Engineer: A tryptophan on a helix stands out at this site on an MmcQ/YjbR family DNA-binding protein from Rhizobiaceae. The starting design against it is a three-helix minibinder of 79 residues.

Target: MRTEDLEKRALGLPGAVESAHFGKRDFRVGNRIFMSLPEAGRAVVKFTPDQQKLFLETEPGVCAAVPGGWGLKGWTSVYFADADEDIIGHVMDTAWRNVAPKTLIKTTAGD

Starting binder: SEQDIREAIEEVIELVEQVIRAARQSPNERAFLQELIRQIRELVRLIRATDDEEEIMLYLMLVSLALRVLLERIRRANQ

Here is the predicted structure of the unmutated complex.
Amino acid sequence: MRTEDLEKRALGLPGAVESAHFGKRDFRVGNRIFMSLPEAGRAVVKFTPDQQKLFLETEPGVCAAVPGGWGLKGWTSVYFADADEDIIGHVMDTAWRNVAPKTLIKTTAGD
Amino acid sequence: SEQDIREAIEEVIELVEQVIRAARQSPNERAFLQELIRQIRELVRLIRATDDEEEIMLYLMLVSLALRVLLERIRRANQ
Repeated sequence: MRTEDLEKRALGLPGAVESAHFGKRDFRVGNRIFMSLPEAGRAVVKFTPDQQKLFLETEPGVCAAVPGGWGLKGWTSVYFADADEDIIGHVMDTAWRNVAPKTLIKTTAGD
Repeated sequence: SEQDIREAIEEVIELVEQVIRAARQSPNERAFLQELIRQIRELVRLIRATDDEEEIMLYLMLVSLALRVLLERIRRANQ
């Protein structure tokens, strides 16, 4: 999956916008970051510990815990270059839902 | 929380110390230390621009990642 495809998918999520930090790109909803791009081929998201455990067990070639105490708090690296687009879509949806405003989540669910 | 921020800062300090020690083993010491300083200056700028604890934690996590990458580059260059 190319970086351009990742960006298009991220910006396709309801309310998603692109911004930056450290001169690195990020993607936000409700002014809260759901995904950042700290380097080529690697995105970072924050999962709950239960979500992270599931992705690490089912997608160990795609998802890895960020080193140090960060991984224990749910921060997760996502290696998207050779990953299935459906897996990356699920990763993004999960991360987006973790920070999106609740009113926006209800609207997206067909309210 | 304040404790999470303290732990994050301690991790950053430990990584900075490791980068300094590794850089001193390199003929490119000055260049590596200049890059370290640039990373810390940007972190300070970003932290000073926000009162949001979640953004502060994000910036500390991201600088920790950047410092680990820098450390690995220095160690490979020293092999």

How do the two fit together?

Analyst: All structures and effects on binding described here are computed predictions, with no laboratory measurement behind them. That tryptophan is the target's Trp70, and it meets the binder's first and third helices. The third helix also lies against target strand residues Ile33, Val44 and Trp75, while Phe22, on a target loop, rests against the binder's second and third helices.

Engineer: What does L62M do, in the third helix?

Analyst: It ranks about the same as the start. The binder's Leu62 rests against target His21 and Phe22. Methionine keeps Phe22 and trades His21 for Lys24 and Pro38. Elsewhere, binder Met61 picks up target Val66, and binder Glu42 loses its hydrogen bond to the Phe22 backbone. The flexible side chain seems to redistribute contacts without a net gain, and the edit is dropped.

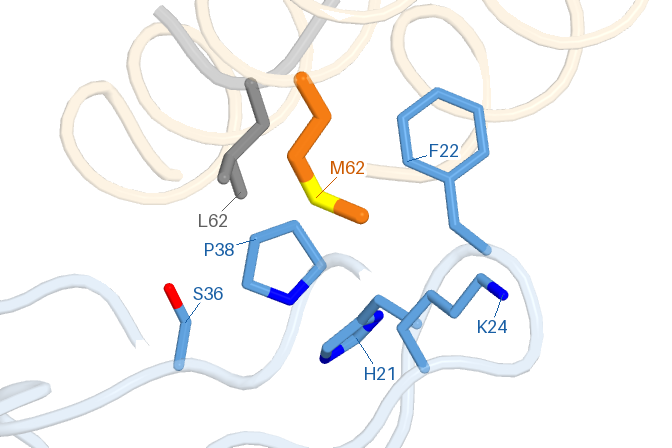
L62M is shown with the old side chain in gray, the new one in orange, and target residues, including His21, Phe22, Lys24 and Pro38, in blue. Only one of the repeated predictions is pictured each time, with dashes for its possible hydrogen bonds; a bond that most other predictions lack is treated as absent in the text.

Engineer: How about Q39L/V63A, in the second and third helices?

Analyst: The ranking hardly moves. Binder Gln39 has no steady partner on the target, whereas leucine there reaches target Phe22. Binder position 63 touches the same ring as either valine or alanine. Adding nonpolar surface in one place may offset trimming it in another. Neither edit is kept.

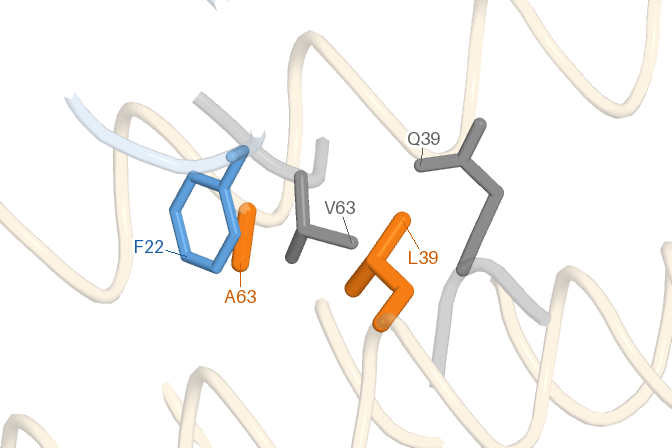
Q39L and V63A are shown beside target Phe22.

Engineer: And E11D/R68A, in the first and third helices?

Analyst: That design ranks worse. In the start, binder Glu11 lies against target Trp70 and hydrogen-bonds to it and to the Gly69 backbone, while binder Arg68 leans on target Pro67. The variant has no reliable placement, so its contacts are unknown. Aspartate may be too short for those bonds, and alanine too small to reach the proline, but either edit could be responsible.

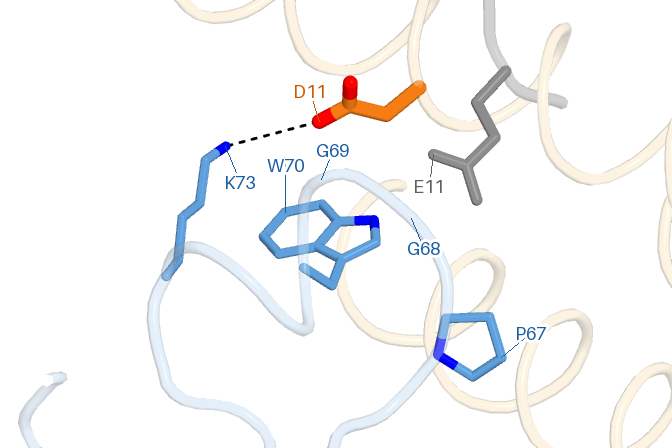
E11D is shown near target Pro67, Gly69, Trp70 and Lys73.

Engineer: What comes of L62E/E72Q, both in the third helix?

Analyst: It ranks level with the start. Binder Glu62 stays against target His21 and Phe22 and adds hydrogen bonds to His21 and Ser36, so this spot can house a polar group. Binder position 72 has no lasting contact before or after. Binder Glu54 gains a salt bridge to target Lys46, but Glu11 lets go of target Trp70 and Glu42 loses its bond to the Phe22 backbone. These shifts may cancel, and the start stays.

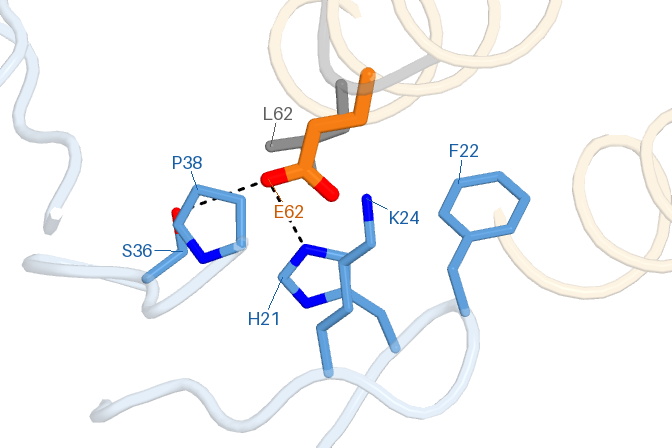
L62E is shown among target residues including His21, Phe22 and Ser36.

Engineer: Where does L43Y/M61K land, with one edit in the second helix and one in the third?

Analyst: It ranks worse than the start. Binder Leu43 touches target Phe22, and binder Met61 sits against target Val44, Trp70 and Trp75. How the variant docks is uncertain. Burying lysine's charge in that nonpolar patch would plausibly be costly, though the bulkier tyrosine could also crowd Phe22.

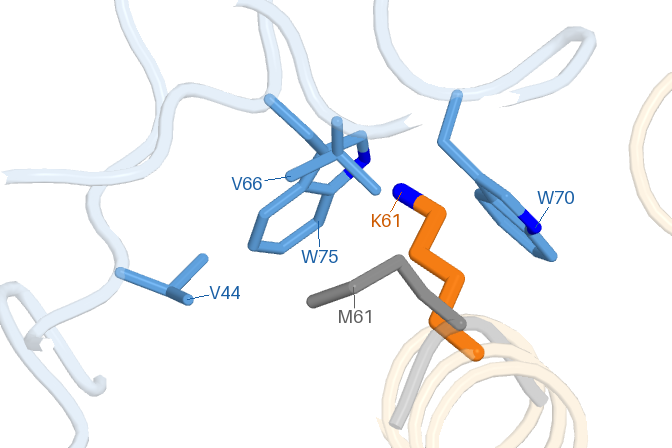
M61K, laid onto the earlier design's pose, is shown with target Val44, Val66, Trp70 and Trp75.

Engineer: What about E42M/M61Q, in the same helices?

Analyst: This also ranks worse, with no trustworthy pose. Methionine at binder position 42 gives up the polar side chain of a residue that hydrogen-bonds to the target's Phe22 backbone. Glutamine at 61 brings an amide to the target's tryptophans. Both polar replacements of Met61 occur in poorer designs, which suggests a nonpolar preference, but each comes with another edit.

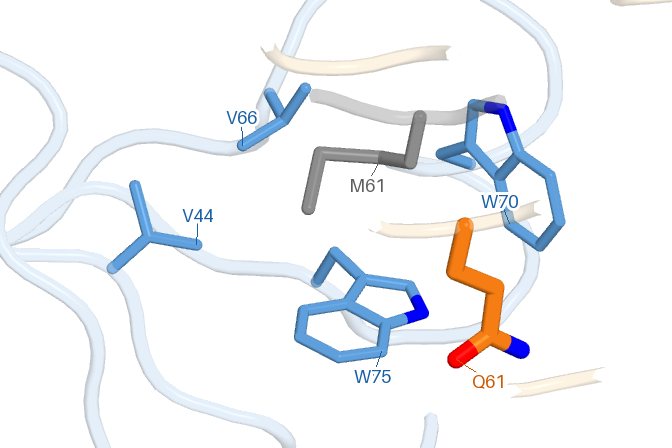
M61Q is shown with target Val44, Val66, Trp70 and Trp75.

Engineer: How does S64T fare, in the third helix?

Analyst: Its rank is essentially unchanged, and it is not kept. Binder Ser64 touches target Trp70 and hydrogen-bonds to it. Threonine retains the hydroxyl and adds a methyl group, but the modelled complex is too uncertain to show whether the bond survives.

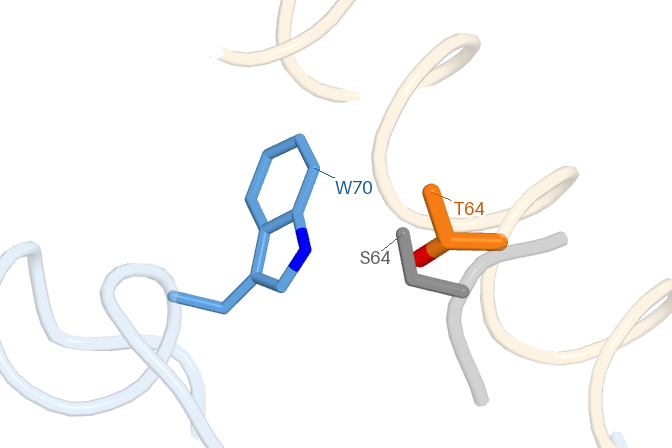
S64T is shown next to target Trp70.

Engineer: And L65K, one position along?

Analyst: Lysine there ranks worse. Binder Leu65 lies against target Arg42 and Val66. The variant cannot be placed with confidence, but a reasonable inference is that lysine covers the valine less well and brings a positive charge close to the arginine.

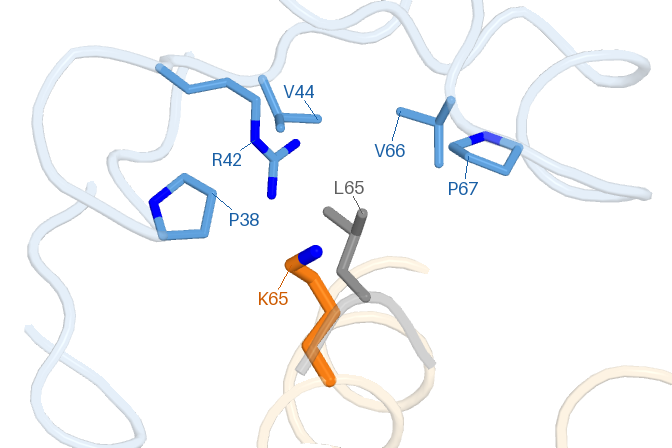
L65K is shown with target residues including Arg42, Val44 and Val66.

Engineer: What happens with Q25E/E29A, in the first and second helices?

Analyst: It roughly ties with the start. Neither original binder residue holds a steady target contact, so moving a negative charge between them may matter little to the interface. The variant's pose is unresolved, and both edits are left behind.

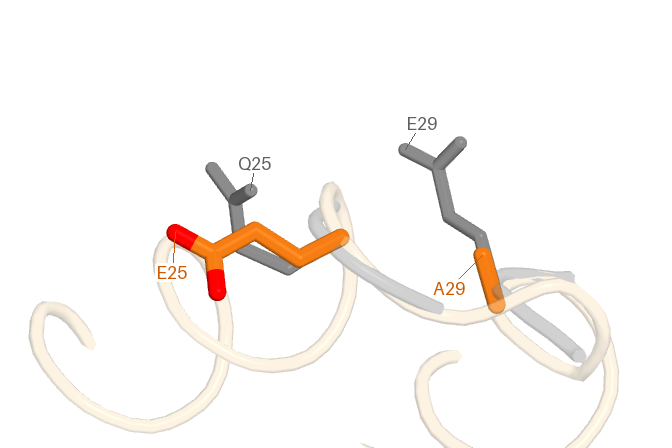
Q25E and E29A are laid onto the earlier design's pose, with no target residue close enough to draw.

Engineer: What does M61I do by itself?

Analyst: It ranks about the same. Isoleucine is branched and less flexible than methionine, but still nonpolar, which may suit the target's Val44, Trp70 and Trp75. That fits the suspected preference, although no dependable pose confirms the packing. The binder keeps Met61.

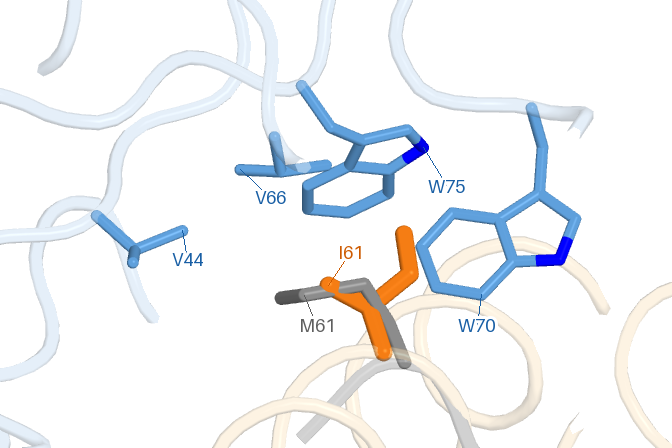
M61I is shown with target Val44, Val66, Trp70 and Trp75.

Engineer: How about E54H, early in the third helix?

Analyst: There is no real change in rank. Binder Glu54 has no consistent target partner in the start, which may be why its charge is dispensable here. Where histidine would sit against the target is unclear, and the edit is dropped.

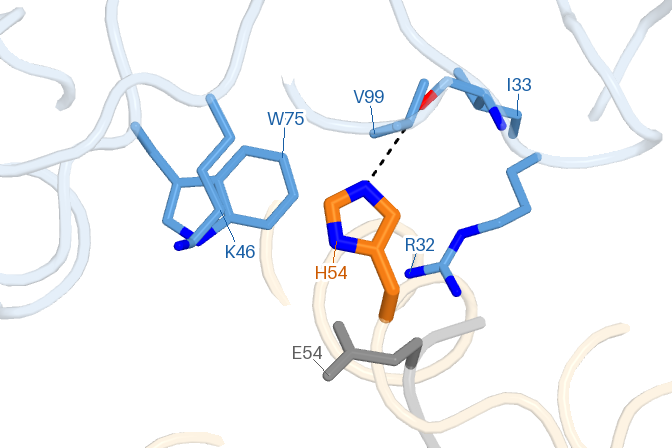
E54H is shown with target residues including Arg32, Ile33 and Lys46.

Engineer: What about E11W, in the first helix?

Analyst: It ranks alongside the start and is not adopted. The binder's new tryptophan lies against target Gly69, Trp70 and Lys73, but lacks glutamate's hydrogen bonds. Binder Glu42 also loses its bond to the target's Phe22 backbone. The broad ring may make up in packing for the lost polar contacts.

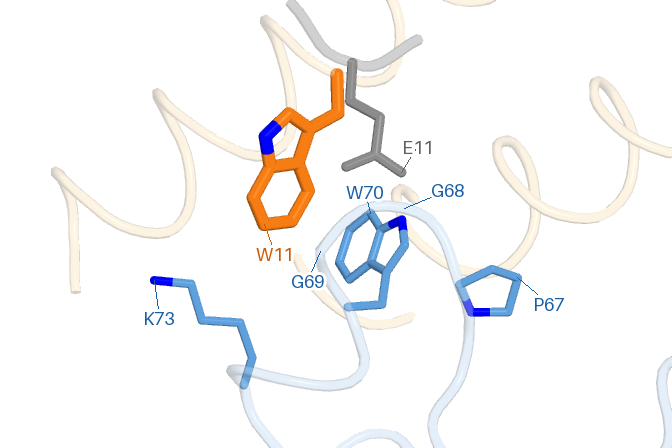
E11W is shown near target Gly69, Trp70 and Lys73.

Engineer: And E11H?

Analyst: Again the rank holds steady. Binder His11 touches only target Trp70. Binder Val69 gains contact with target Glu39, while target Lys73 loses its salt bridge to binder Glu7 and its contact with Met57. Glu11's hydrogen bonds therefore look replaceable, so their loss alone is a weak explanation for E11D/R68A. The start remains the best design so far.

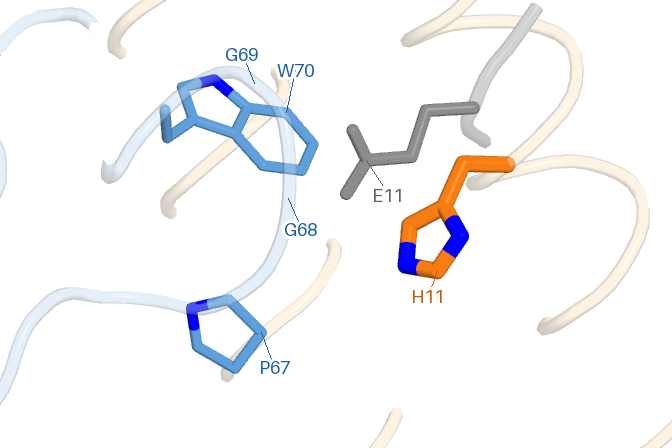
E11H is shown with target Pro67, Gly68, Gly69 and Trp70.

Engineer: What does the pair L62E/S64T give?

Analyst: It ranks much like the start. Binder Glu62 rests on target His21 and Phe22, this time without hydrogen bonds, and binder Thr64 only grazes target Trp70. The salt bridge from binder Glu54 to target Lys46 appears again, but binder Glu7 loses target Lys73, and Glu11 loses Trp70. The contacts do not explain why these losses cost so little. Neither edit carries forward.

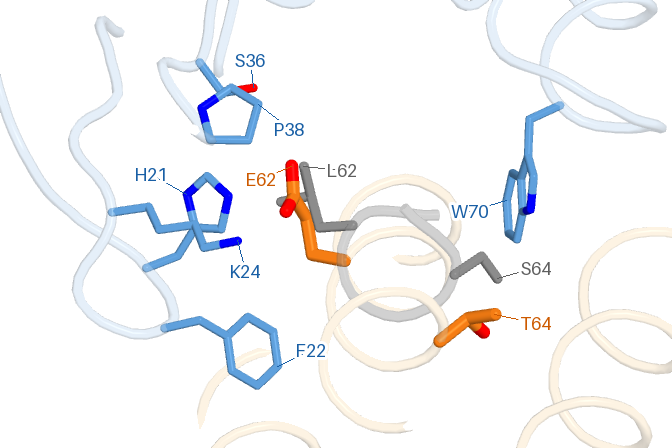
L62E and S64T are shown with target residues including His21, Phe22 and Trp70.

Engineer: What does the pair L62M/R68Q give?

Analyst: It ranks better and becomes the best design so far, with both edits carried forward. Binder Met62 keeps leucine's contacts with target His21 and Phe22 and extends to Asp26 and Ile33. Binder Gln68 stays against target Pro67, as arginine does, and adds a hydrogen bond to its backbone. Binder Ala66 and Val69 now meet target Lys24 and Pro38, respectively, although binder Glu11 parts from Trp70 and Met57 from Lys73. The third helix may be seated more fully. Since L62M alone leaves the rank unchanged, R68Q appears to matter, but whether it needs the methionine is unknown.

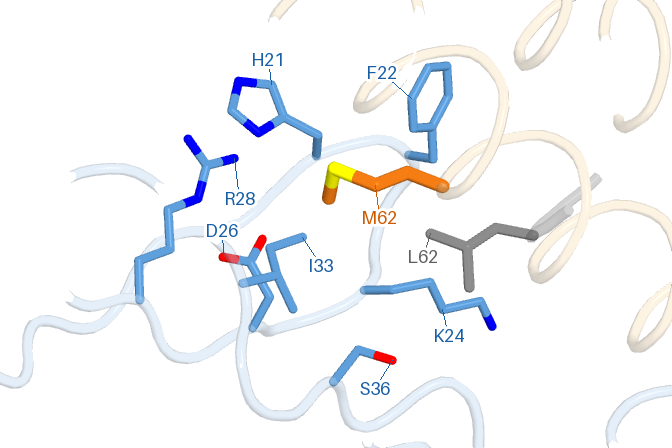
L62M is shown with target residues including His21, Phe22, Asp26 and Ile33.

Engineer: How does L58D fare, in the third helix of that design?

Analyst: It ranks far better than the best design so far and is kept. Binder Leu58 simply rests against target Ile33. Aspartate retains that contact, hydrogen-bonds to the Ile33 backbone and forms a salt bridge with target Arg32. Binder Glu54 now also lies against Arg32 and pairs with its charge, and binder Asp4 forms a salt bridge with target Lys73, while Gln68 loses its bond to the Pro67 backbone. The likely reason for the gain is that a short carboxylate can satisfy both a backbone amide and a nearby positive charge, which leucine's side chain cannot do.

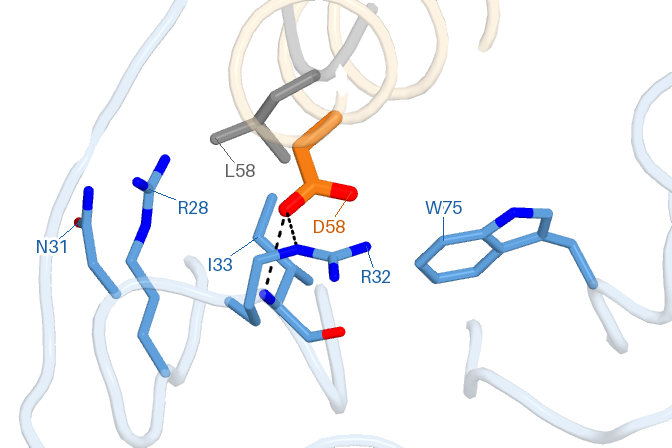
L58D is shown with target Arg28, Asn31, Arg32, Ile33 and Trp75.

Engineer: Which design is best overall?

Analyst: The one carrying L58D/L62M/R68Q. It ranks far better than the start, and its interface is predicted with confidence.

Final binder: SEQDIREAIEEVIELVEQVIRAARQSPNERAFLQELIRQIRELVRLIRATDDEEEIMDYLMMVSLALQVLLERIRRANQ

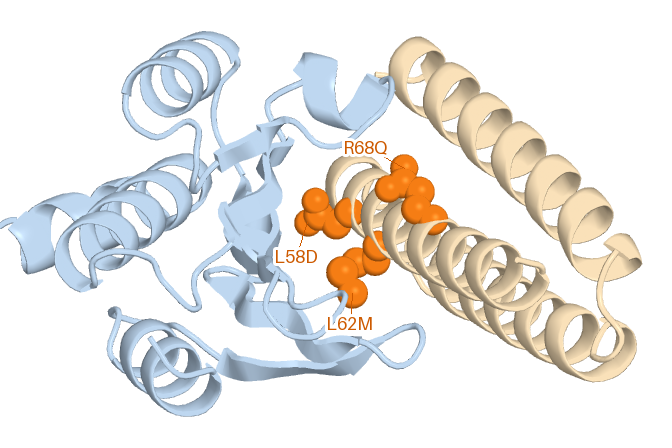
The whole final complex is shown with the target in pale blue, the binder in pale orange, and side chains that differ from the start as orange spheres.

Engineer: So what does this target want from a binder?

Analyst: The predictions favor a third helix with a largely nonpolar middle and acidic residues near its beginning. The clearest preference is aspartate at binder position 58, facing the target's Arg32 and Ile33 backbone, with binder Glu54 alongside. Position 61 appears to suit methionine or isoleucine by the target's Trp70 and Trp75, and position 65 suits leucine near target Val66. Methionine at 62 with glutamine at 68 is favored as a pair, though Gln68 has no steady contact in the final complex.

The target's aromatic rings stay covered: Trp70 by binder Ala8, Met57, Leu60, Met61 and the hydrogen-bonding Ser64, and Phe22 by binder Leu43, Leu46, Met62 and Val63, with Gln39 and Glu42 bonding to its backbone. Binder position 11 tolerates glutamate, histidine or tryptophan. The predictions disfavor lysine at 65. Less certainly, because the edits come in pairs, they also disfavor lysine or glutamine at 61 and shortening the side chains at 11 and 68 together.